# Remodelling a minibinder for a Pedobacter DUF4123 protein

Our target was a DUF4123 domain-containing protein from Pedobacter.

Target sequence: MIELDYFFPTPGGADRVIQLIQFELQEPWRLVEGDKLLGNIAKLRGEWRQVLGESLPAALVSGAGTFIDRQHYHALPAEIMARWPKLIEQVVMRSDSEFMVVCSAQVSFRTFEQIFSKYVVSLLQDEWPVTFRVYNHNFSEDFIFRAKGKKRKDYYGASLRW

Starting binder: SYWEVALRPVRTFEYFISAVKAAIEAEGGGERADRLKDLLRWLQEQLKLNTKIYEQTKALEEKEARQ

Backbone model:
């Protein structure tokens, strides 16, 4: 699950704070202001479109969608779940730099700590630093792991960044 | 349906809240218990928010189904 804060500019006023929430990969994103659901948006055939709720300003839909596309690690919760599908119950992105990971009861938590700390870095696509707070299934134990990625894919993309 | 999807995080945060409350009780105090209490407050706000999203999603789908 991913939760982001988007600051939508308004003419002559304070920015609107819009929460952008995706529960699972490939699901529509919720646009929430305070406790009010404004609607849902999804990227369909490369374009961001509203799929639920009363019609929203086009600038809000496109601005939120562009913001989502530019986030570091916006796909990381799904990538972590796909890597350890039987060992992880849930991953929650709490911010653009903080993730909560809850293990299943099927794994020794000590063993998972060693595996996760060793291999999660391979899923990080850039040097944006992140913190993982990892809990066992009943929250009786936890650990913190801080990491940042290497620009391995940027080996080809680094020549494009000039 | 959109409301069925919106219910999933409600169930997830209910589970996390139940587990964290038991962990706080078992910890009996100290720095870890304080960190778990901070987490519990955040989880409770998430449950409140996601419950409202679920209810509003369901209402919107019912309204759109009626035209």
């Amino acid at each position: 699950m991913i939760e982001l804060d988007y600051f939508f500019p308004t003419p002559g006023g304070a920015d609107r704070v819009i929460q952008l929430i995706q529960f699972e990969l490939q699901e529509p994103w919720r646009l929430v202001e305070g406790d009010k659901l404004l609607g849902n948006i999804a990227k369909l055939r490369g374009e961001w479109r509203q799929v639920l709720g009363e019609s929203l300003p086009a600038a809000l839909v496109s601005g939120a969608g562009t913001f989502i596309d530019r986030q570091h690690y916006h796909a990381l919760p799904a990538e972590i779940m796909a890597r350890w599908p039987k060992l992880i119950e849930q991953v929650v992105m709490r911010s653009d730099s903080e993730f909560m990971v809850v293990c299943s009861a099927q794994v020794s938590f000590r063993t998972f700590e060693q595996i996760f700390s060793k291999y999660v870095v391979s899923l990080l696509q850039d040097e944006w630093p992140v913190t993982f707070r990892v809990y066992n299934h009943n929250f009786s134990e936890d650990f913190i792991f801080r990491a940042k990625g290497k620009k391995r894919k940027d080996y080809y993309g680094a020549s494009l960044r000039w | 349906s959109y409301w069925e999807v919106a219910l999933r995080p409600v169930r997830t945060f209910e589970y996390f809240i139940s587990a964290v409350k038991a962990a706080i009780e078992a910890e009996g105090g100290g720095e870890r218990a304080d960190r778990l209490k901070d987490l519990l407050r955040w989880l409770q706000e998430q449950l409140k928010l996601n419950t409202k999203i679920y209810e509003q999603t369901k209402a919107l789908e019912e309204k759109e189904a009626r035209q």

Every structure and outcome here was predicted by computer, not measured at the bench.

## Round 1

We began with Tyr15Arg and Gln46Lys in the binder. Tyr15, on the first helix, hydrogen-bonded to the backbone of target His137, while Gln46, on the second, only grazed target Glu3.

The modelled interface improved, and this design became the current lead. Arg15 kept the backbone bond, engaged His137 further and formed a salt bridge with target Glu89. Lys46 paired with Glu3. Placing positive charges beside these acids probably helped, though the round could not apportion the credit.

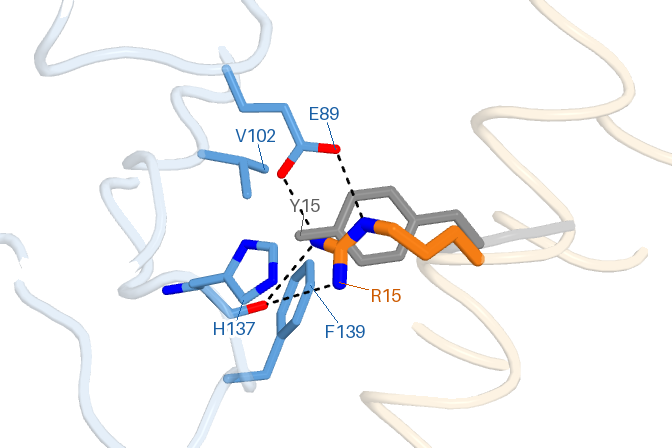
Tyr15Arg, with the old side chain gray, the new one orange, and target Glu89, Val102, His137 and Phe139 blue. Throughout, dashed lines are the polar contacts of just the one model drawn; the text goes by what most predictions agree on, which may be fewer bonds.

## Round 2

Next came Tyr2Glu and Leu36Lys. Tyr2 rested against target Pro28, Val51 and Leu52, whereas Leu36 hardly reached target Tyr135 and Phe139.

The predicted effect was neutral, so the current lead stayed. Both new residues made only glancing contacts, suggesting that the tyrosine's packing was dispensable.

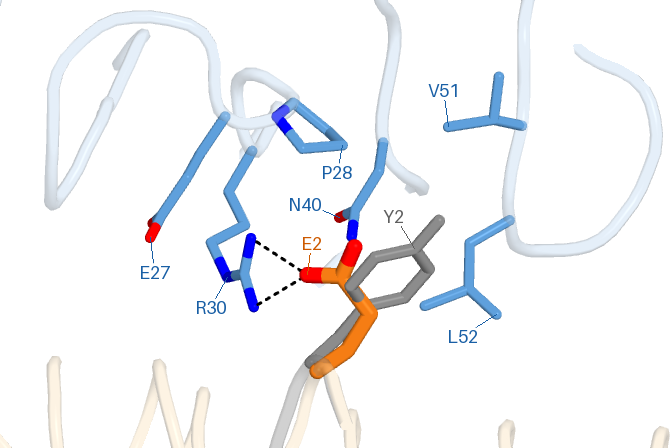
Tyr2Glu near target Pro28, Arg30, Val51 and Leu52.

## Round 3

Tyr2Trp replaced that same tyrosine, while Val20Pro changed a first-helix residue touching target Phe139.

Together they were predicted to diminish binding, and were dropped. Both kept their packing partners, but binder Arg15 lost its hydrogen bonds to target His137. Proline lacks the backbone hydrogen that a helix uses for bonding, so it may have disturbed this stretch.

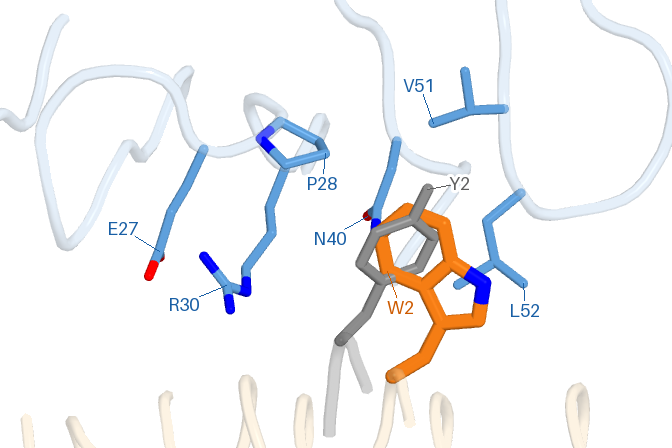
Tyr2Trp beside target Pro28, Val51 and Leu52.

## Round 4

On the second helix came Arg32Asn and Trp42Tyr. Arg32 paired with target Asp142 and hydrogen-bonded to the target backbone at Phe139 and Ser140; Trp42 lay against target Arg94.

The modelled interaction held steady, and neither replacement was kept. Tyr42 still met Arg94, one ring apparently standing in for another. Asn32 had no lasting contact, so the arginine's network seemed less important than it looked.

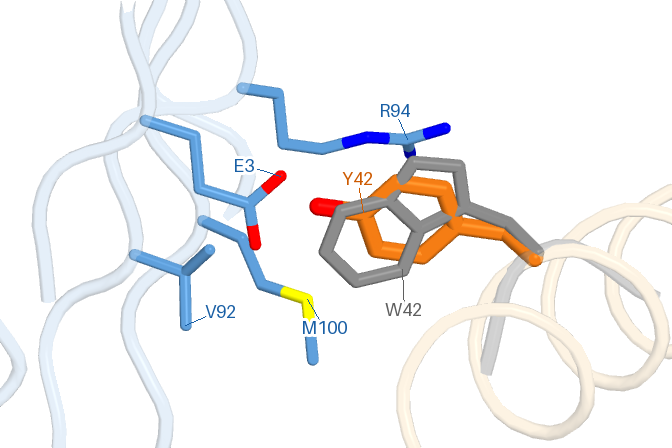
Trp42Tyr with target Glu3, Val92, Arg94 and Met100.

## Round 5

Leu60Tyr and Glu64His took us toward the binder's far end. Leu60 touched target Leu37, Leu52 and Gly53, and Glu64 hydrogen-bonded to that glycine's backbone.

Predicted binding was about the same, leaving the current lead in place. His64 let go of the target, but Tyr60 bonded to the Gly53 backbone, perhaps compensating.

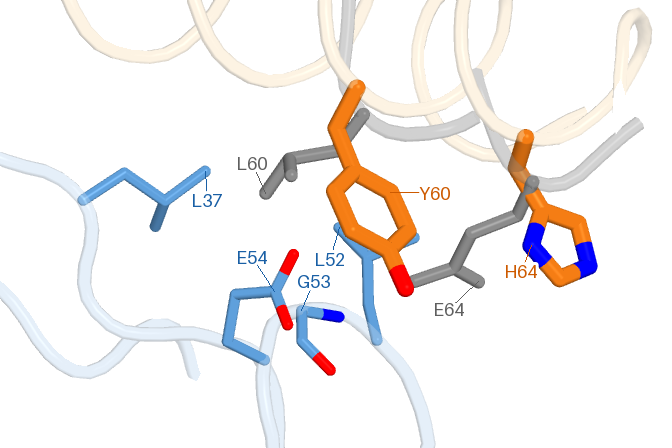
Leu60Tyr and Glu64His near target Leu37, Leu52, Gly53 and Glu54.

## Round 6

Val5Ala trimmed a side chain touching target Glu24 and Glu27, and Leu49Phe enlarged one touching target Asp35.

The modelled interface was no better or worse, and both were set aside. Ala5 retained Glu27, while Phe49 reached target Gln19, Ile21 and Val32. Those neighbors looked better suited to a nonpolar group, so the contacts did not readily explain the tie.

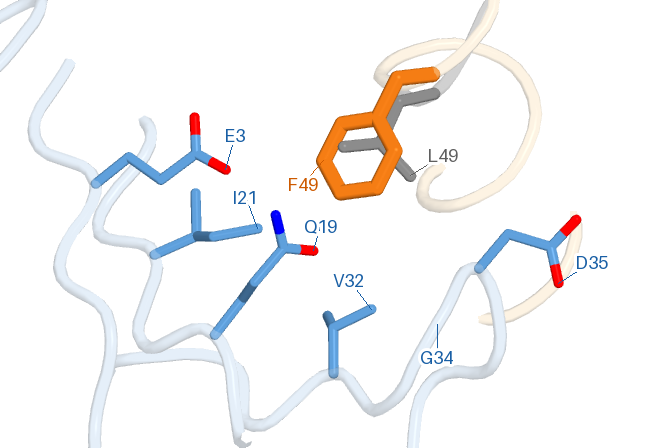
Leu49Phe among target Gln19, Ile21, Val32 and Asp35.

## Round 7

Arg15Tyr restored the starting residue where arginine had engaged target Glu89 and His137. With it came Trp42Tyr, at the ring facing target Arg94.

The modelled interaction got weaker, and the current lead stood. Tyr42 preserved its contact, but Tyr15 held only the His137 backbone. Since Trp42Tyr had been tolerated in round 4, losing Arg15 and its salt bridge was the likelier cause.

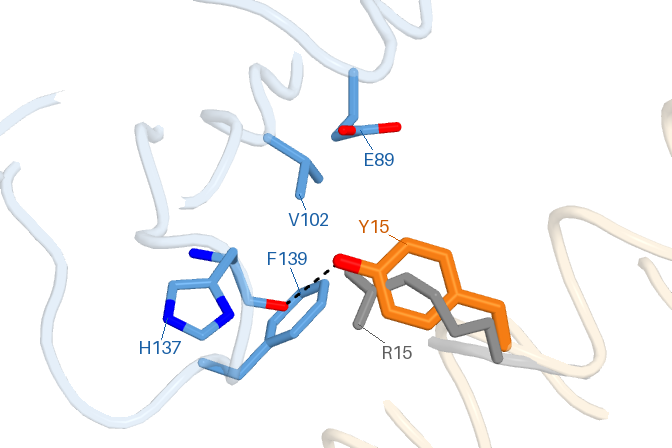
Arg15Tyr beside target Glu89 and His137.

## Round 8

Then came Ala19Arg and Asn50Phe, one on each helix. Ala19 sat against target Asn138 and Phe139, and Asn50 against target Phe23.

This pair was predicted to boost binding and joined the current lead. Arg19 added a salt bridge to target Glu89 and took over from binder Arg15 at target His137. Phe50 nestled against target Met1 and Phe23. Either the charge pairing or the larger nonpolar contact could have been responsible.

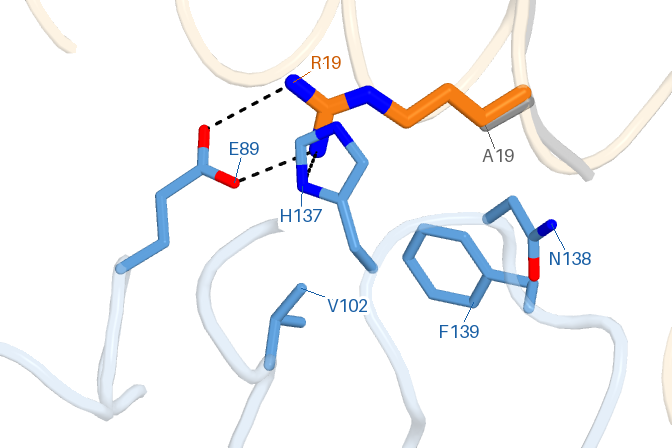
Ala19Arg with target Glu89, His137, Asn138 and Phe139.

## Round 9

Val20Leu lengthened a residue touching target Phe139, while Glu64Asp shortened the one bonded to target Gly53.

Little changed in predicted binding, and neither was adopted. Leu20 still met Phe139, and Asp64 lost the hydrogen bond, which apparently contributed little.

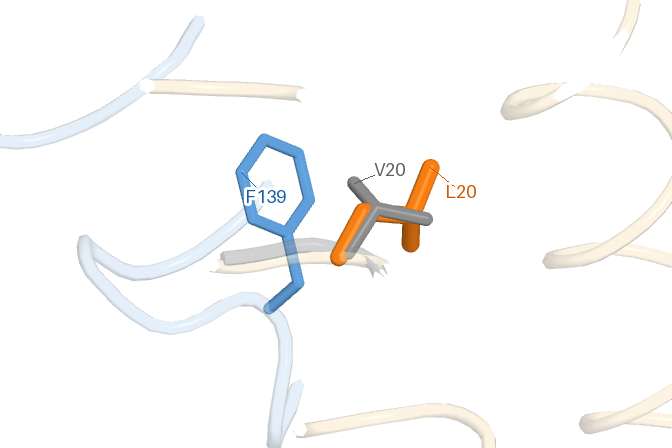
Val20Leu beside target Phe139.

## Round 10

What about Pro9Ile with Arg19Ala? Pro9 leaned on target Phe23, and Arg19 spanned target Glu89 and the His137 loop.

The predicted effect was negligible, so the current lead remained. Ile9 stayed on Phe23, and although Ala19 gave up the salt bridge, binder Arg15 returned to His137. The arginines may therefore have overlapped in function. That hinted at a role for Phe50 in round 8, without isolating it.

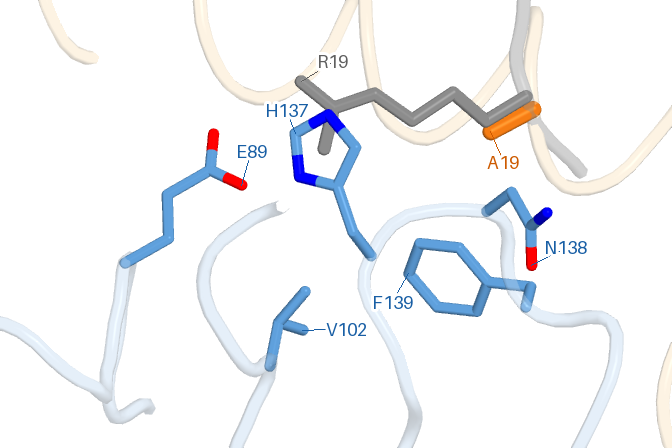
Arg19Ala near target Glu89, His137, Asn138 and Phe139.

## Round 11

Arg35Asp and Leu39Tyr lay a turn apart on the second helix. Arg35 formed a salt bridge with target Asp142, and Leu39 fitted among target Met100, Tyr135 and Phe139.

The modelled interface deteriorated sharply, and the pair was discarded. Asp35 lost the bridge. Tyr39 left Met100 and Phe139 for target Arg94 and Arg133, and hydrogen-bonded to Tyr135. Plausible causes were an acid near Asp142, a bulky polar ring in a nonpolar site, or both.

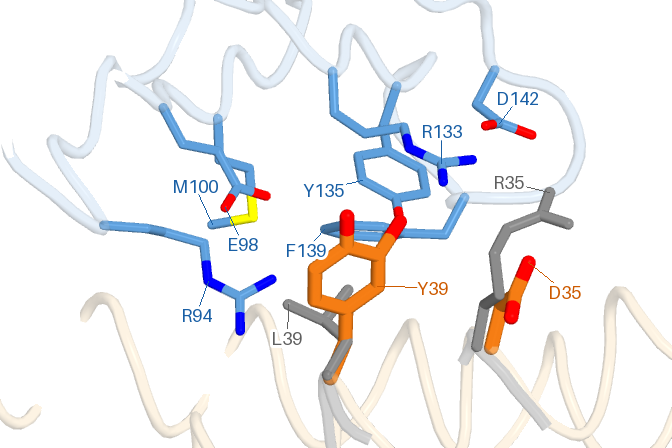
Leu39Tyr and Arg35Asp among target Arg94, Met100, Arg133, Tyr135, Phe139 and Asp142.

## Round 12

Next we had Ala23Met and Glu61Leu. Ala23 touched target Phe139, while Glu61 merely brushed target Leu52.

Here the predicted effect was negative, and neither went forward. Met23 extended to target Ser140 and Leu61 settled on Leu52, while binder Tyr2 lost much of its grip. Crowding was possible, but similar Tyr2 losses had been tolerated in round 2, so the cause remained unclear.

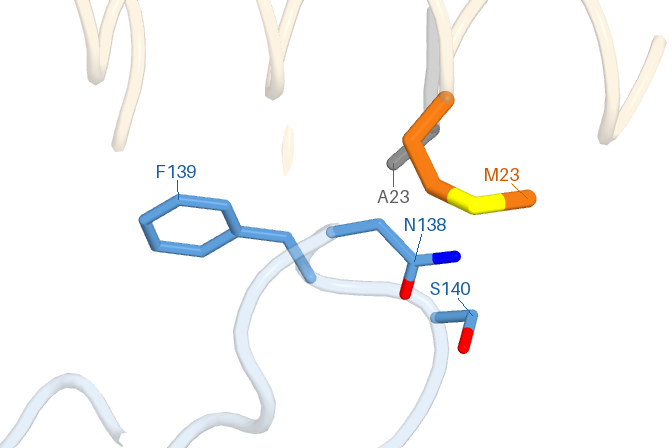
Ala23Met with target Asn138, Phe139 and Ser140.

## Round 13

Arg32His and Glu64Val revisited the arginine holding the target from Phe139 to Asp142 and the acid bonded to target Gly53.

The modelled interaction was about as strong as before, and the current lead carried on. His32 touched target Ser140 and hydrogen-bonded to Asp142; Val64 found no stable partner. Both positions again seemed forgiving.

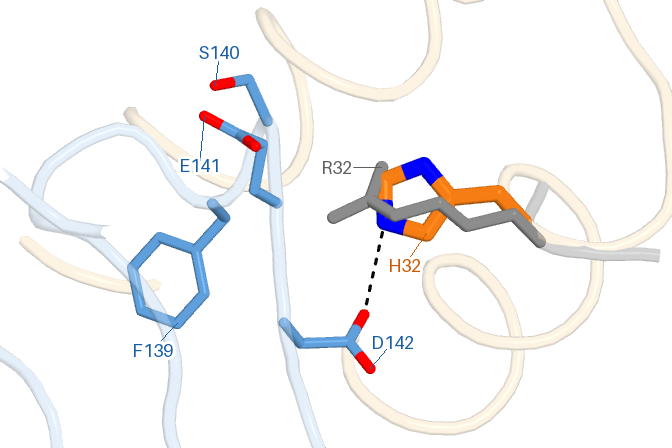
Arg32His beside target Phe139, Ser140, Glu141 and Asp142.

## Round 14

Arg8Lys exchanged the partner of target Glu24, and Leu36Met altered a residue skimming target Tyr135 and Phe139.

Binding was predicted to stay level, so neither was retained. Lys8 preserved the salt bridge, as its charge would suggest. Met36 made fuller contact with both rings, with no evident payoff.

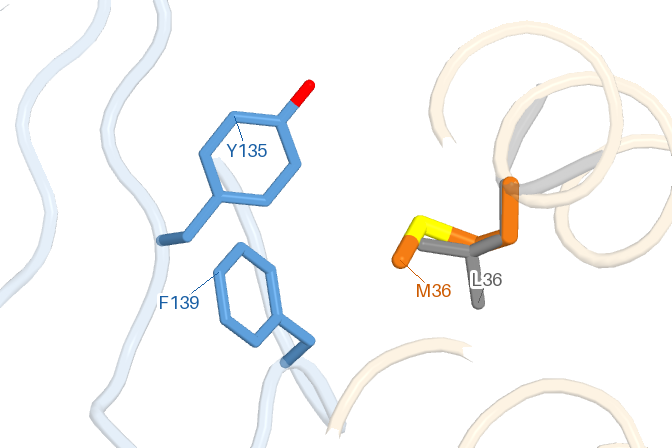
Leu36Met near target Tyr135 and Phe139.

## Round 15

Tyr2Ser and Trp42Glu each removed an aromatic side chain. Tyr2 covered target Pro28, Val51 and Leu52, and Trp42 covered target Arg94 and Met100.

The modelled interface came out about even, and the current lead was unchanged. Ser2 hydrogen-bonded to target Arg30 and Asn40, and Glu42 formed a salt bridge with Arg94. Polar contacts may have offset the lost packing.

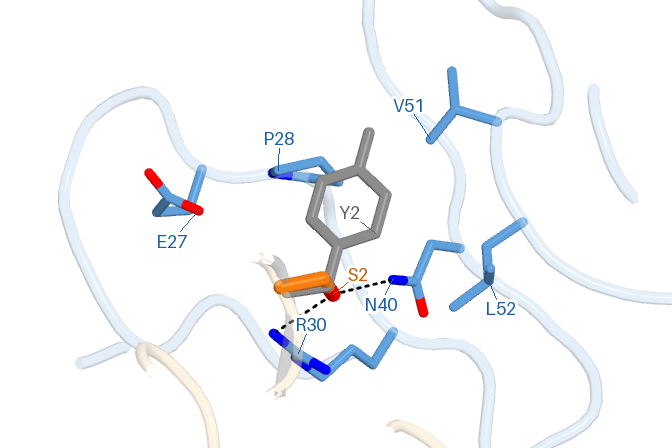
Tyr2Ser among target Pro28, Arg30, Asn40, Val51 and Leu52.

## Round 16

Pro9Ile returned, now with Lys52Tyr. Pro9 touched target Phe23, and Lys52 formed a salt bridge with target Asp35.

The predicted effect was neutral, and both were left behind. Each new residue lay against the same partner, but the salt bridge vanished, suggesting it was not essential.

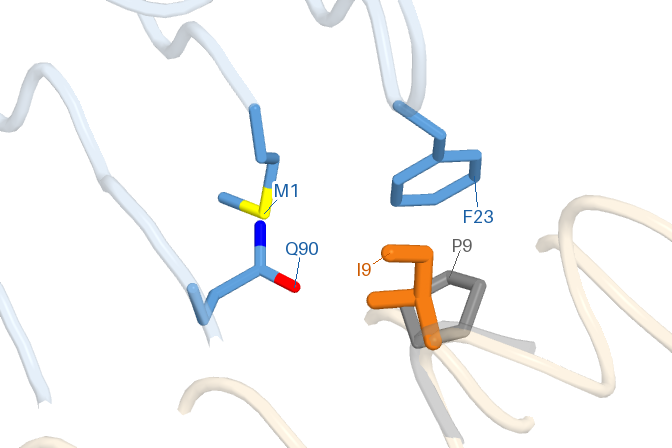
Pro9Ile with target Met1, Phe23 and Gln90.

## What the predictions favored

The best design came from round 8 and carried Tyr15Arg, Ala19Arg, Gln46Lys and Asn50Phe. Its interface was confidently modelled and predicted to be far better than the starting one.

Final binder: SYWEVALRPVRTFERFISRVKAAIEAEGGGERADRLKDLLRWLQEKLKLFTKIYEQTKALEEKEARQ

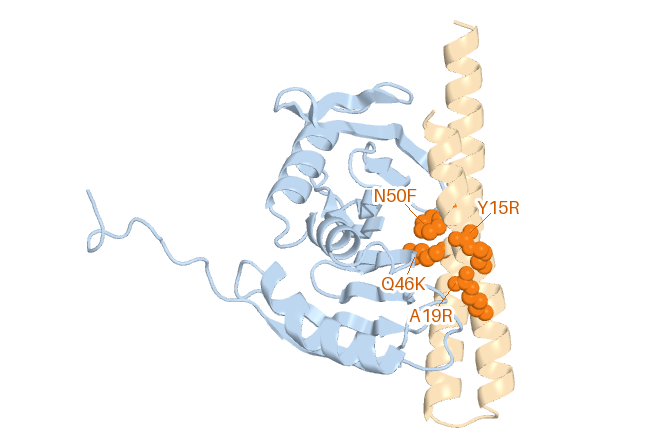
The final complex, with the target pale blue, the binder pale orange and the changed side chains as orange spheres.

So what did this target want? The predictions favored positive side chains facing its acids: binder Arg15 at target Glu89, probably backed up by binder Arg19, and binder Lys46 and Arg35 at target Glu3 and Asp142. They also favored nonpolar packing, with binder Phe50 on target Met1 and Phe23, and binder Leu39 and the never-varied Phe16 on target Met100 and Phe139. Because replacements came in pairs, these individual roles remained inferences.

Binder positions 2, 9, 32, 36, 42 and 64 accepted quite different side chains. The combinations to avoid, by these predictions, included proline at binder position 20, tyrosine at 15, methionine at 23 with leucine at 61, and above all aspartate at 35 with tyrosine at 39.